Biochemist: The target is a bacterial sirohydrochlorin ferrochelatase, which inserts iron during siroheme synthesis. Its site combines helical surface with several loops, and the binder is a 65-residue minibinder.

Target sequence: MPCILLIDNGSLRANATLQLRNLAEILSIESGFKIHPVSCKHSNRIPESELNGRPAYTFSYFMEQQLSKGEKEFILLPLFFGNSRALTSFIPDEVVTLEETFGPITIKIADTIYPLPQGEEELSTIIYDHIIATALKVFNDSDRSKNYADLKNVVLVDHGSPVPRVTAVRQHLANRVREKLAENGANPAALEEAVMERREGKEYDFNGDLLEDWLIHKAEAGETQASVILMFFLPGSHAGEGGDIIEICDNVMKKYPAFKISISPLISEHPKLVSILYERLTHILQN

Starting binder: MTLRELEFALFDEEAEPLTNKEALDIAKDYYKEHGSVPEKVIERFLVSYPGVTREDIEEHLESPN

Modelled complex:
């Protein structure tokens, strides 16, 4: 029986690790397999007192412990939107190093949450659901009293990246969501894109605007509302409680009192995320 | 902590930025384990964390705790 990891990039924020554990527990219950929550970095630095008395493990440490016990077969379920350097470089290089000590290791890595070029329809449904709930307060299809044509000033925000291929994931997802909006009578142009981090220079224009600048521009143009849709799995320094997205939105609304900003849930708060992970697990177990 | 882990922790361009303090603390953990931090890491640190001087790094690495 292979050892199965749910693996993310990692965070210094305890709530990120706690939510990763929650996802792994739900997936374990639904699949009948033990799913181990593991981070590439950082989480082992969180005090145990903030983690219900249980330390978190990084990938290299967790692998070393399992290999020392005789485990040789591993499945990785990536909690990543696309093929980040964690998946294409860090993990493979760490595996090579571990093999120098422990001999050959069998590792299978499932597809990411939004693999290109095809994407993942369920993720576009998650984002669509979050738009409708956040911008229109629609929680199920039976509420037909809302006017989808009135949708405007919706922004899908991600971390940002200096690597165009990483941003291409958000762009593809946003375009698929625009198609879903149009199919349901909303204006697809209502959905725009922004980032939390961006390098200076025209070569980084593919990221789009910083979220704060986008919000200020809308307020100065006389808009009365905006909906910020989080392309983030887990809470961290940007998204979620204690993150700077909430702080930025609060500061903009304080400066522009007639401008109201709503913020979506995180992707991990939607039950379809576990459905995606479950499909990835069943697919890789059959092959 | 391996050198690759240190570099990925400090310099992952796709991750949330670390504060200067957080980055210095990570480098210090590596220093405690290995007795030094490679010069190439220090050079990259100074570029990636421009508010930090070489003296700041050295003082932090050698400090108690």
């Amino acid at each position: 029986m292979p050892c199965i990891l749910l693996i993310d990039n990692g965070s210094l924020r305890a709530n990120a690790t706690l939510q990763l554990r929650n996802l792994a527990e739900i997936l374990s219950i639904e699949s009948g397999f033990k799913i181990h929550p593991v981070s590439c970095k950082h989480s082992n630095r969180i005090p145990e007192s903030e983690l219900n008395g249980r330390p978190a493990y990084t990938f290299s440490y967790f692998m070393e412990q399992q290999l020392s016990k005789g485990e040789k077969e591993f499945i990785l379920l990536p909690l990543f939107f696309g093929n980040s350097r964690a998946l294409t470089s860090f993990i493979p290089d760490e595996v090579v190093t571990l093999e120098e000590t422990f001999g050959p290791i069998t590792i299978k890595i499932a597809d990411t949450i939004y693999p290109l070029p095809q994407g993942e329809e369920e993720l576009s449904t998650i984002i669509y659901d979050h738009i409708i709930a956040t911008a229109l307060k629609v929680f199920n299809d039976s509420d037909r009293s809302k006017n989808y044509a009135d949708l405007k000033n919706v922004v899908l925000v991600d971390h940002g990246s200096p690597v165009p291929r990483v941003t291409a994931v958000r762009q593809h997802l946003a375009n698929r969501v625009r198609e879903k909006l149009a199919e349901n009578g909303a204006n697809p142009a209502a959905l725009e894109e922004a980032v939390m981090e961006r390098r200076e220079g025209k070569e980084y224009d593919f990221n789009g605007d910083l979220l704060e600048d986008w919000l200020i521009h809308k307020a100065e143009a006389g808009e009365t509302q905006a909906s910020v849709i989080l392309m983030f799995f887990l809470p961290g320094s940007h998204a979620g409680e204690g993150g700077d997205i909430i702080e930025i939105c609060d500061n903009v609304m304080k400066k522009y009192p007639a401008f109201k900003i709503s913020i979506s849930p995180l992707i991990s708060e939607h039950p379809k995320l576990v459905s995606i992970l479950y499909e990835r697990l069943t697919h890789i177990l059959q092959n | 902590m391996t050198l690759r882990e240190l570099e990925f922790a400090l310099f992952d361009e796709e991750a949330e930025p670390l504060t200067n303090k957080e980055a210095l603390d990570i480098a210090k953990d590596y220093y405690k384990e290995h007795g030094s931090v490679p010069e190439k890491v220090i050079e990259r640190f100074l570029v990636s964390y421009p508010g930090v001087t070489r003296e700041d790094i050295e003082e932090h690495l050698e400090s108690p705790n």

Structural biologist: All the structures and binding outcomes here come from a prediction model, not from measurement. The starting binder is our first reference, and any candidate that improves on the reference replaces it.

Biochemist: Take D29E, in the binder's second helix, where Asp29 forms a salt bridge with target Arg45.

Structural biologist: It is predicted to weaken binding. Glu29 keeps the bridge, so the contacts don't explain the loss, though a longer, more flexible side chain may cost more to hold still.

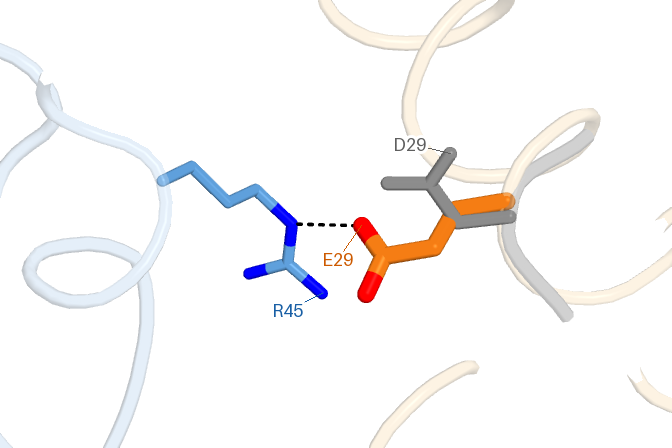
D29E beside target Arg45, with the old side chain gray, the new one orange and target residues blue. Only one of the repeated predictions is pictured each time, with dashes for its possible hydrogen bonds; the text goes by what most predictions agree on, which may be fewer bonds.

Biochemist: What about R4N, E13G and E14D together? Arg4, in the first helix, lies against target Phe90 and Asp93, pairs with Glu94 and hydrogen-bonds to Thr97. In the binder's loop, Glu13 bridges to target Arg85 and Arg199, while Glu14 touches Ser84 and Arg85.

Structural biologist: Predicted affinity is higher, and this becomes the reference. Asn4 hydrogen-bonds to the target's Phe90 backbone and to Glu94, which also gains a bond from binder Thr2. Gly13 gives up the salt bridges, and Asp14 bonds to target Ser161. Shorter side chains may fit more closely, but no single substitution can take the credit.

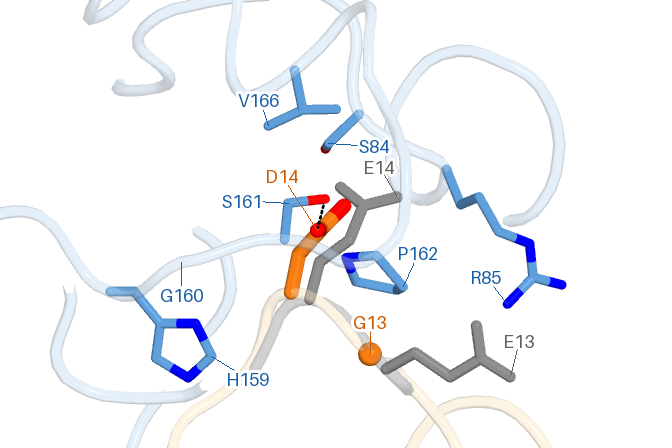
E13G and E14D among target Ser84, Arg85, Ser161 and Pro162.

Biochemist: And F8V? Phe8, in the first helix, rests against target Lys41, Ala86 and Phe90.

Structural biologist: Predicted affinity falls sharply, and the binder can no longer be placed reliably. Valine is probably too small to cover the nonpolar surface under the ring, and it suits helices poorly.

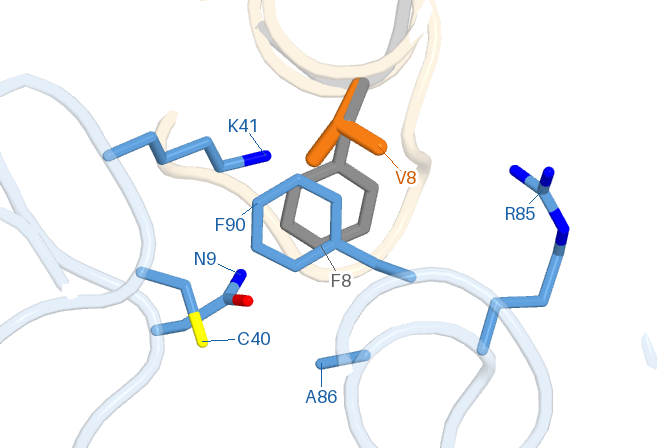
F8V laid onto the reference pose, near target Lys41, Ala86 and Phe90.

Biochemist: How does N4Y fare, given Asn4's hydrogen bonds to target Glu94 and the Phe90 backbone?

Structural biologist: It is predicted to weaken binding greatly. Tyr4 touches target Phe90 and bonds to Asp93, but asparagine's bonds disappear, as does the one from binder Thr2 to Glu94. The ring seemingly cannot reproduce that compact polar network.

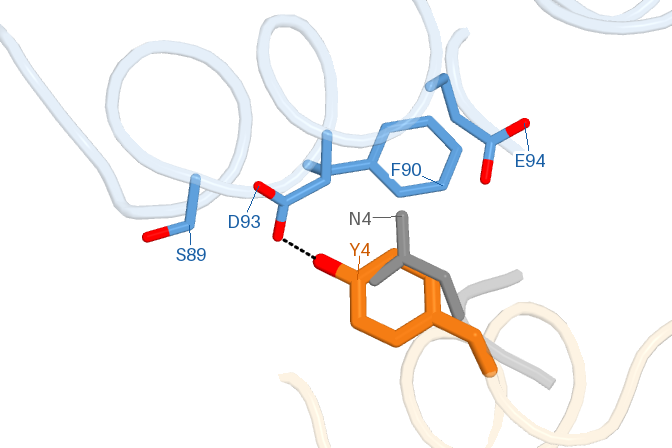
N4Y with target Phe90, Asp93 and Glu94.

Biochemist: Consider F11A, D12E and D25A. Phe11 and Asp25 only graze target Arg85 and Arg45, respectively. Asp12, in the loop, hydrogen-bonds to target Asn9 and forms a salt bridge with Lys41.

Structural biologist: Predicted affinity is much lower, and no dependable pose emerges. Lengthening Asp12 could upset closely spaced polar contacts, but either alanine might also contribute.

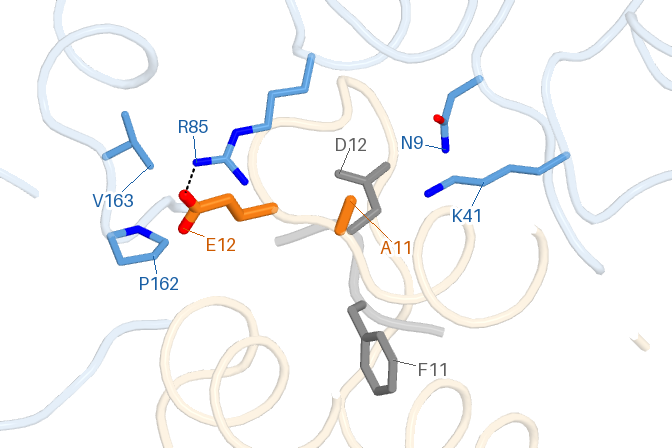
D12E and F11A near target Asn9, Lys41 and Arg85.

Biochemist: What does A15G do? Ala15, in the loop, bonds through its backbone to target His159.

Structural biologist: It is predicted to strengthen binding, so Gly15 joins the reference. The same backbone bond remains, leaving no new contact to explain the gain. Glycine may let the loop take up its bound shape with less strain.

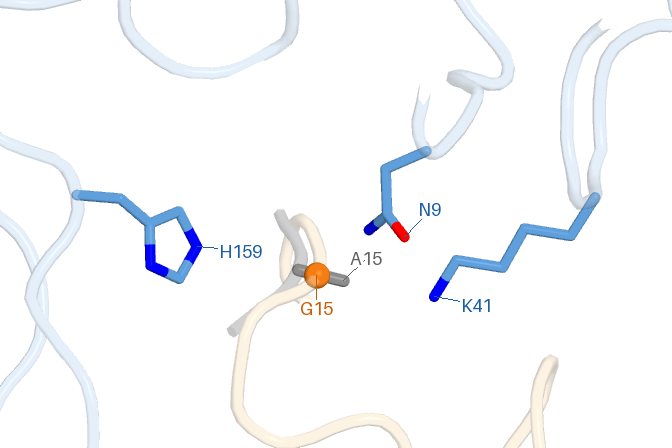
A15G with target Asn9, Lys41 and His159.

Biochemist: Suppose we combine F8M, D29L and R44K. Phe8 covers target Lys41, Ala86 and Phe90, Asp29 pairs with Arg45, and Arg44, in the binder's third helix, sits near the similarly charged target Arg85.

Structural biologist: That candidate has lower predicted affinity. Met8 retains Ala86 and Phe90 but misses Lys41, Leu29 touches Arg45 without a salt bridge, and Lys44 has no lasting target contact. Losing the ring or the charge pair could outweigh any relief from repulsion.

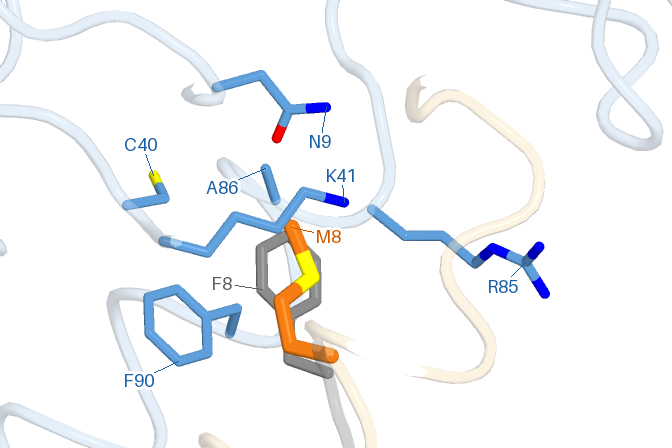
F8M with target Lys41, Ala86 and Phe90.

Biochemist: And D25E, where the second helix's Asp25 just brushes target Arg45?

Structural biologist: Predicted affinity is essentially unchanged, so the reference stands. Glu25 is equally peripheral, which suggests the extra length finds nothing useful.

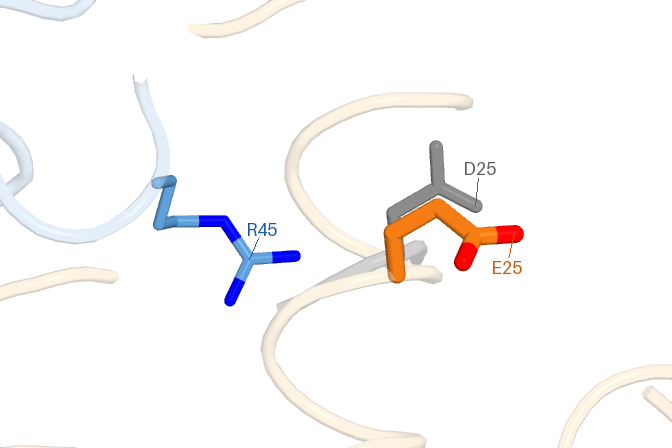
D25E near target Arg45.

Biochemist: What happens with N4L, G13S and D14A? Asn4 bonds to target Phe90 and Glu94, Gly13 skims the target loop around Pro162, and Asp14 touches Ser84 and bonds to Ser161.

Structural biologist: Together they are predicted to weaken binding. Leu4 lies against target Phe90, Asp93 and Glu94, Ser13 meets Pro162, and Ala14 makes a backbone bond to His159. Binder Glu5 and Phe8 also gain contacts, but these apparently cannot repay the lost side-chain hydrogen bonds at positions 4 and 14.

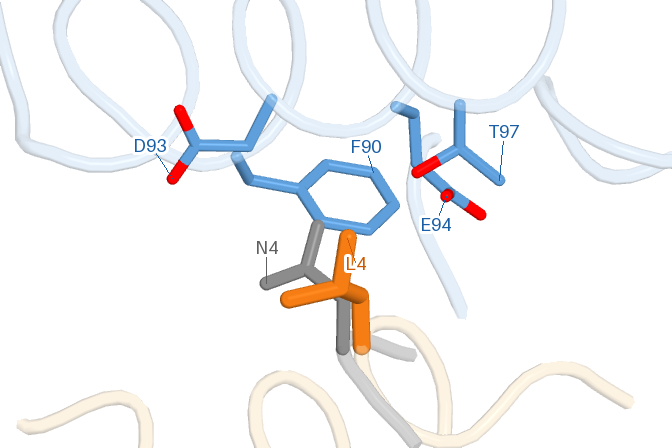
N4L with target Phe90, Asp93 and Glu94.

Biochemist: How about F8R, replacing the ring that sits on target Lys41, Ala86 and Phe90?

Structural biologist: The predicted loss of affinity is large. The pose shifts, with Arg8 touching target His238 and pairing with Asp244, while binder Asn4 loses its bond to the Phe90 backbone. A positive charge probably suits neither the original nonpolar patch nor its neighbor Lys41.

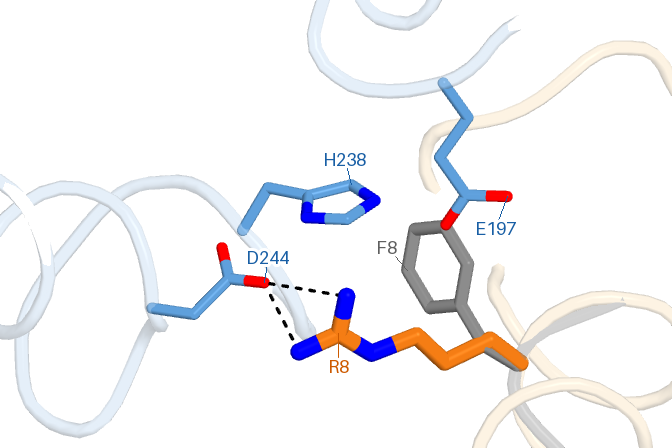
F8R near target His238 and Asp244, with the old binder laid onto the new pose.

Biochemist: Take E16D. Glu16, in the loop, touches target Gly236 and hydrogen-bonds to Ser11 and the Ser237 backbone.

Structural biologist: Predicted binding stays about level, and the reference keeps Glu16. Aspartate preserves those contacts and adds a bond to the Ser237 side chain, so either acid seems able to satisfy these serines.

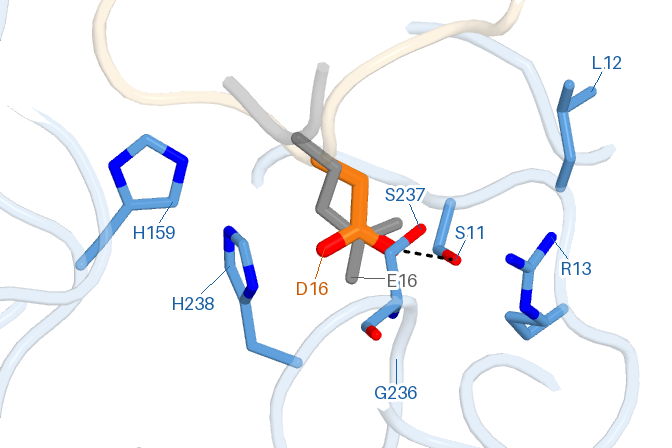
E16D with target Ser11, Gly236 and Ser237.

Biochemist: What of E5I, G13S and L18V? Glu5, in the first helix, touches target Ser60 and Phe90 but lies near Glu94's negative charge. Gly13 hardly reaches target Pro162, and the loop's Leu18 leans on His42.

Structural biologist: This combination is predicted to weaken binding substantially. Ile5 contacts target Phe90 and Glu94, Ser13 meets Pro162, and Val18 scarcely reaches His42. Binder Thr2 loses its bond to Glu94, and Asn4 its hold on Phe90. Loosening both regions may matter more than removing a repulsion, though the causes can't be separated.

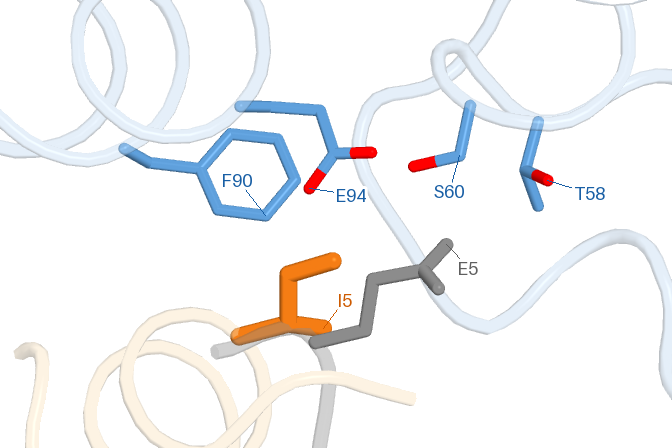
E5I with target Ser60, Phe90 and Glu94.

Biochemist: And F8Y with E16I and D25Q? Phe8 occupies the target's Lys41, Ala86 and Phe90 patch, Glu16 bonds to Ser11 and Ser237, and Asp25 is at the fringe of Arg45.

Structural biologist: Predicted affinity is far lower. Tyr8 keeps the patch and adds a bond to target Asn9, Gln25 stays marginal, and Ile16 touches Ser237 without hydrogen bonding. Losing the acid is a plausible cause, but the tyrosine may carry a cost too.

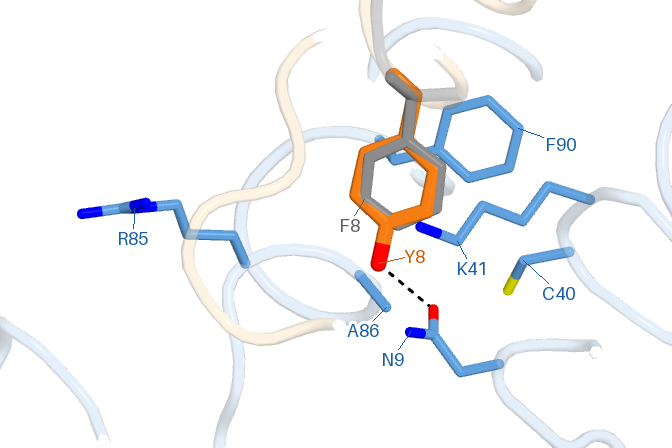
F8Y with target Asn9, Lys41, Ala86 and Phe90.

Biochemist: What if E16W alone replaces the glutamate bonded to target Ser11 and Ser237?

Structural biologist: That is predicted to weaken binding severely. Trp16 lies elsewhere, along target Gly160 to Pro162 and Glu197 to Arg199, and binder Asp12 loses its bond to Asn9. The bulky ring makes broad contact, but apparently at the expense of the loop's polar anchors.

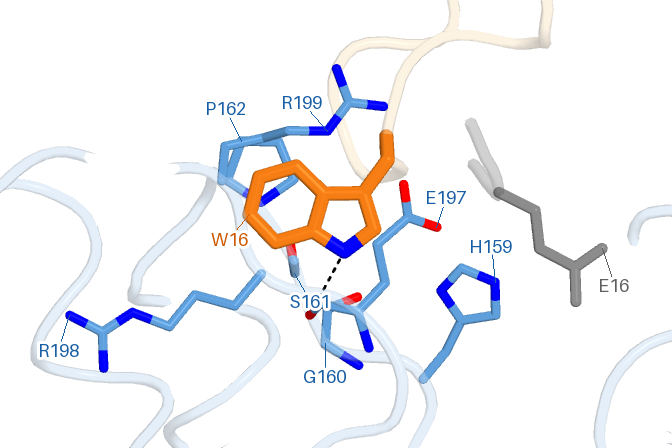
E16W near target Gly160, Pro162, Glu197 and Arg199, with the old binder laid onto the new pose.

Biochemist: How does L18A do, given that Leu18 rests on target His42?

Structural biologist: Predicted affinity drops steeply. Ala18 has no persistent target contact, and binder Asp12 no longer nestles against target Lys41. Leucine's reach probably both covers His42 and steadies the loop, consistent with valine's poor reach here.

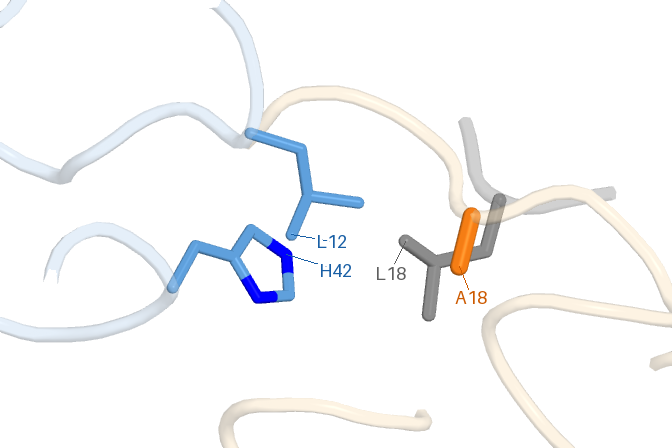
L18A near target Leu12 and His42.

Biochemist: And F11D? In this reference, Phe11, at the end of the first helix, makes no consistent target contact.

Structural biologist: It is predicted to weaken binding. Asp11 gains a salt bridge with target Arg85, but binder Asp12 abandons Asn9 and Lys41 for Arg199. The new pairings seem to displace more valuable ones, and Phe11 may also support the binder's own shape.

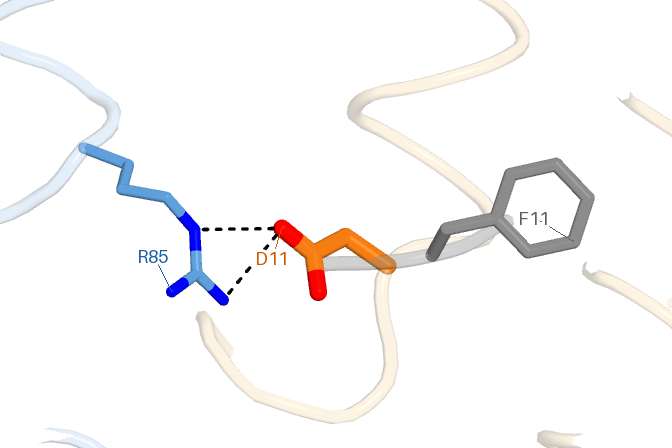
F11D beside target Arg85.

Biochemist: Which design comes out best overall?

Structural biologist: The one carrying R4N, E13G, E14D and A15G. Its predicted affinity is far higher than the starting binder's, and its interface is modelled with confidence.

Final binder: MTLNELEFALFDGDGEPLTNKEALDIAKDYYKEHGSVPEKVIERFLVSYPGVTREDIEEHLESPN

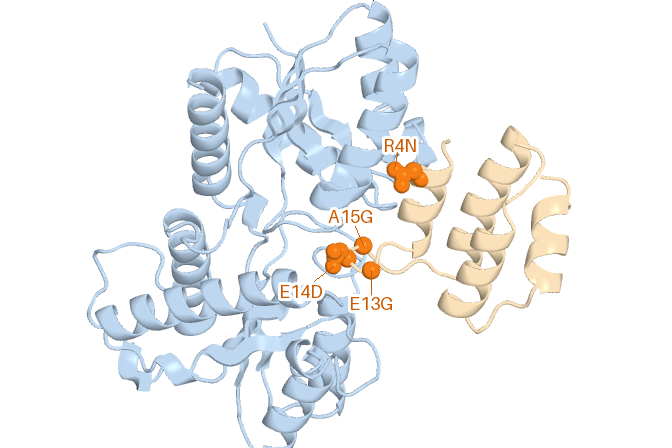
The final complex, with the target pale blue, the binder pale orange and side chains that differ from the start as orange spheres.

Biochemist: So what does this target want from a binder?

Structural biologist: In the first helix, the predictions favor phenylalanine at position 8 against target Lys41, Ala86 and Phe90, and a compact polar side chain like asparagine at 4, bonding to Glu94 and the Phe90 backbone.

In the binder's loop, they favor aspartate at 12 for target Asn9 and Lys41, glycine at 15 by His159, either acid at 16 for Ser11 and Ser237, and leucine's nonpolar reach at 18 for His42. Gly13 and Asp14 belong to the best design, though neither is assessed alone. In the second helix, aspartate is preferred to glutamate at 29, opposite target Arg45, while 25 accepts either.

They disfavor a small or positive side chain at 8, large rings at 4 or 16, trimming Leu18 and placing an acid at 11. New contacts, even salt bridges, tend not to help predicted binding when they displace these anchors.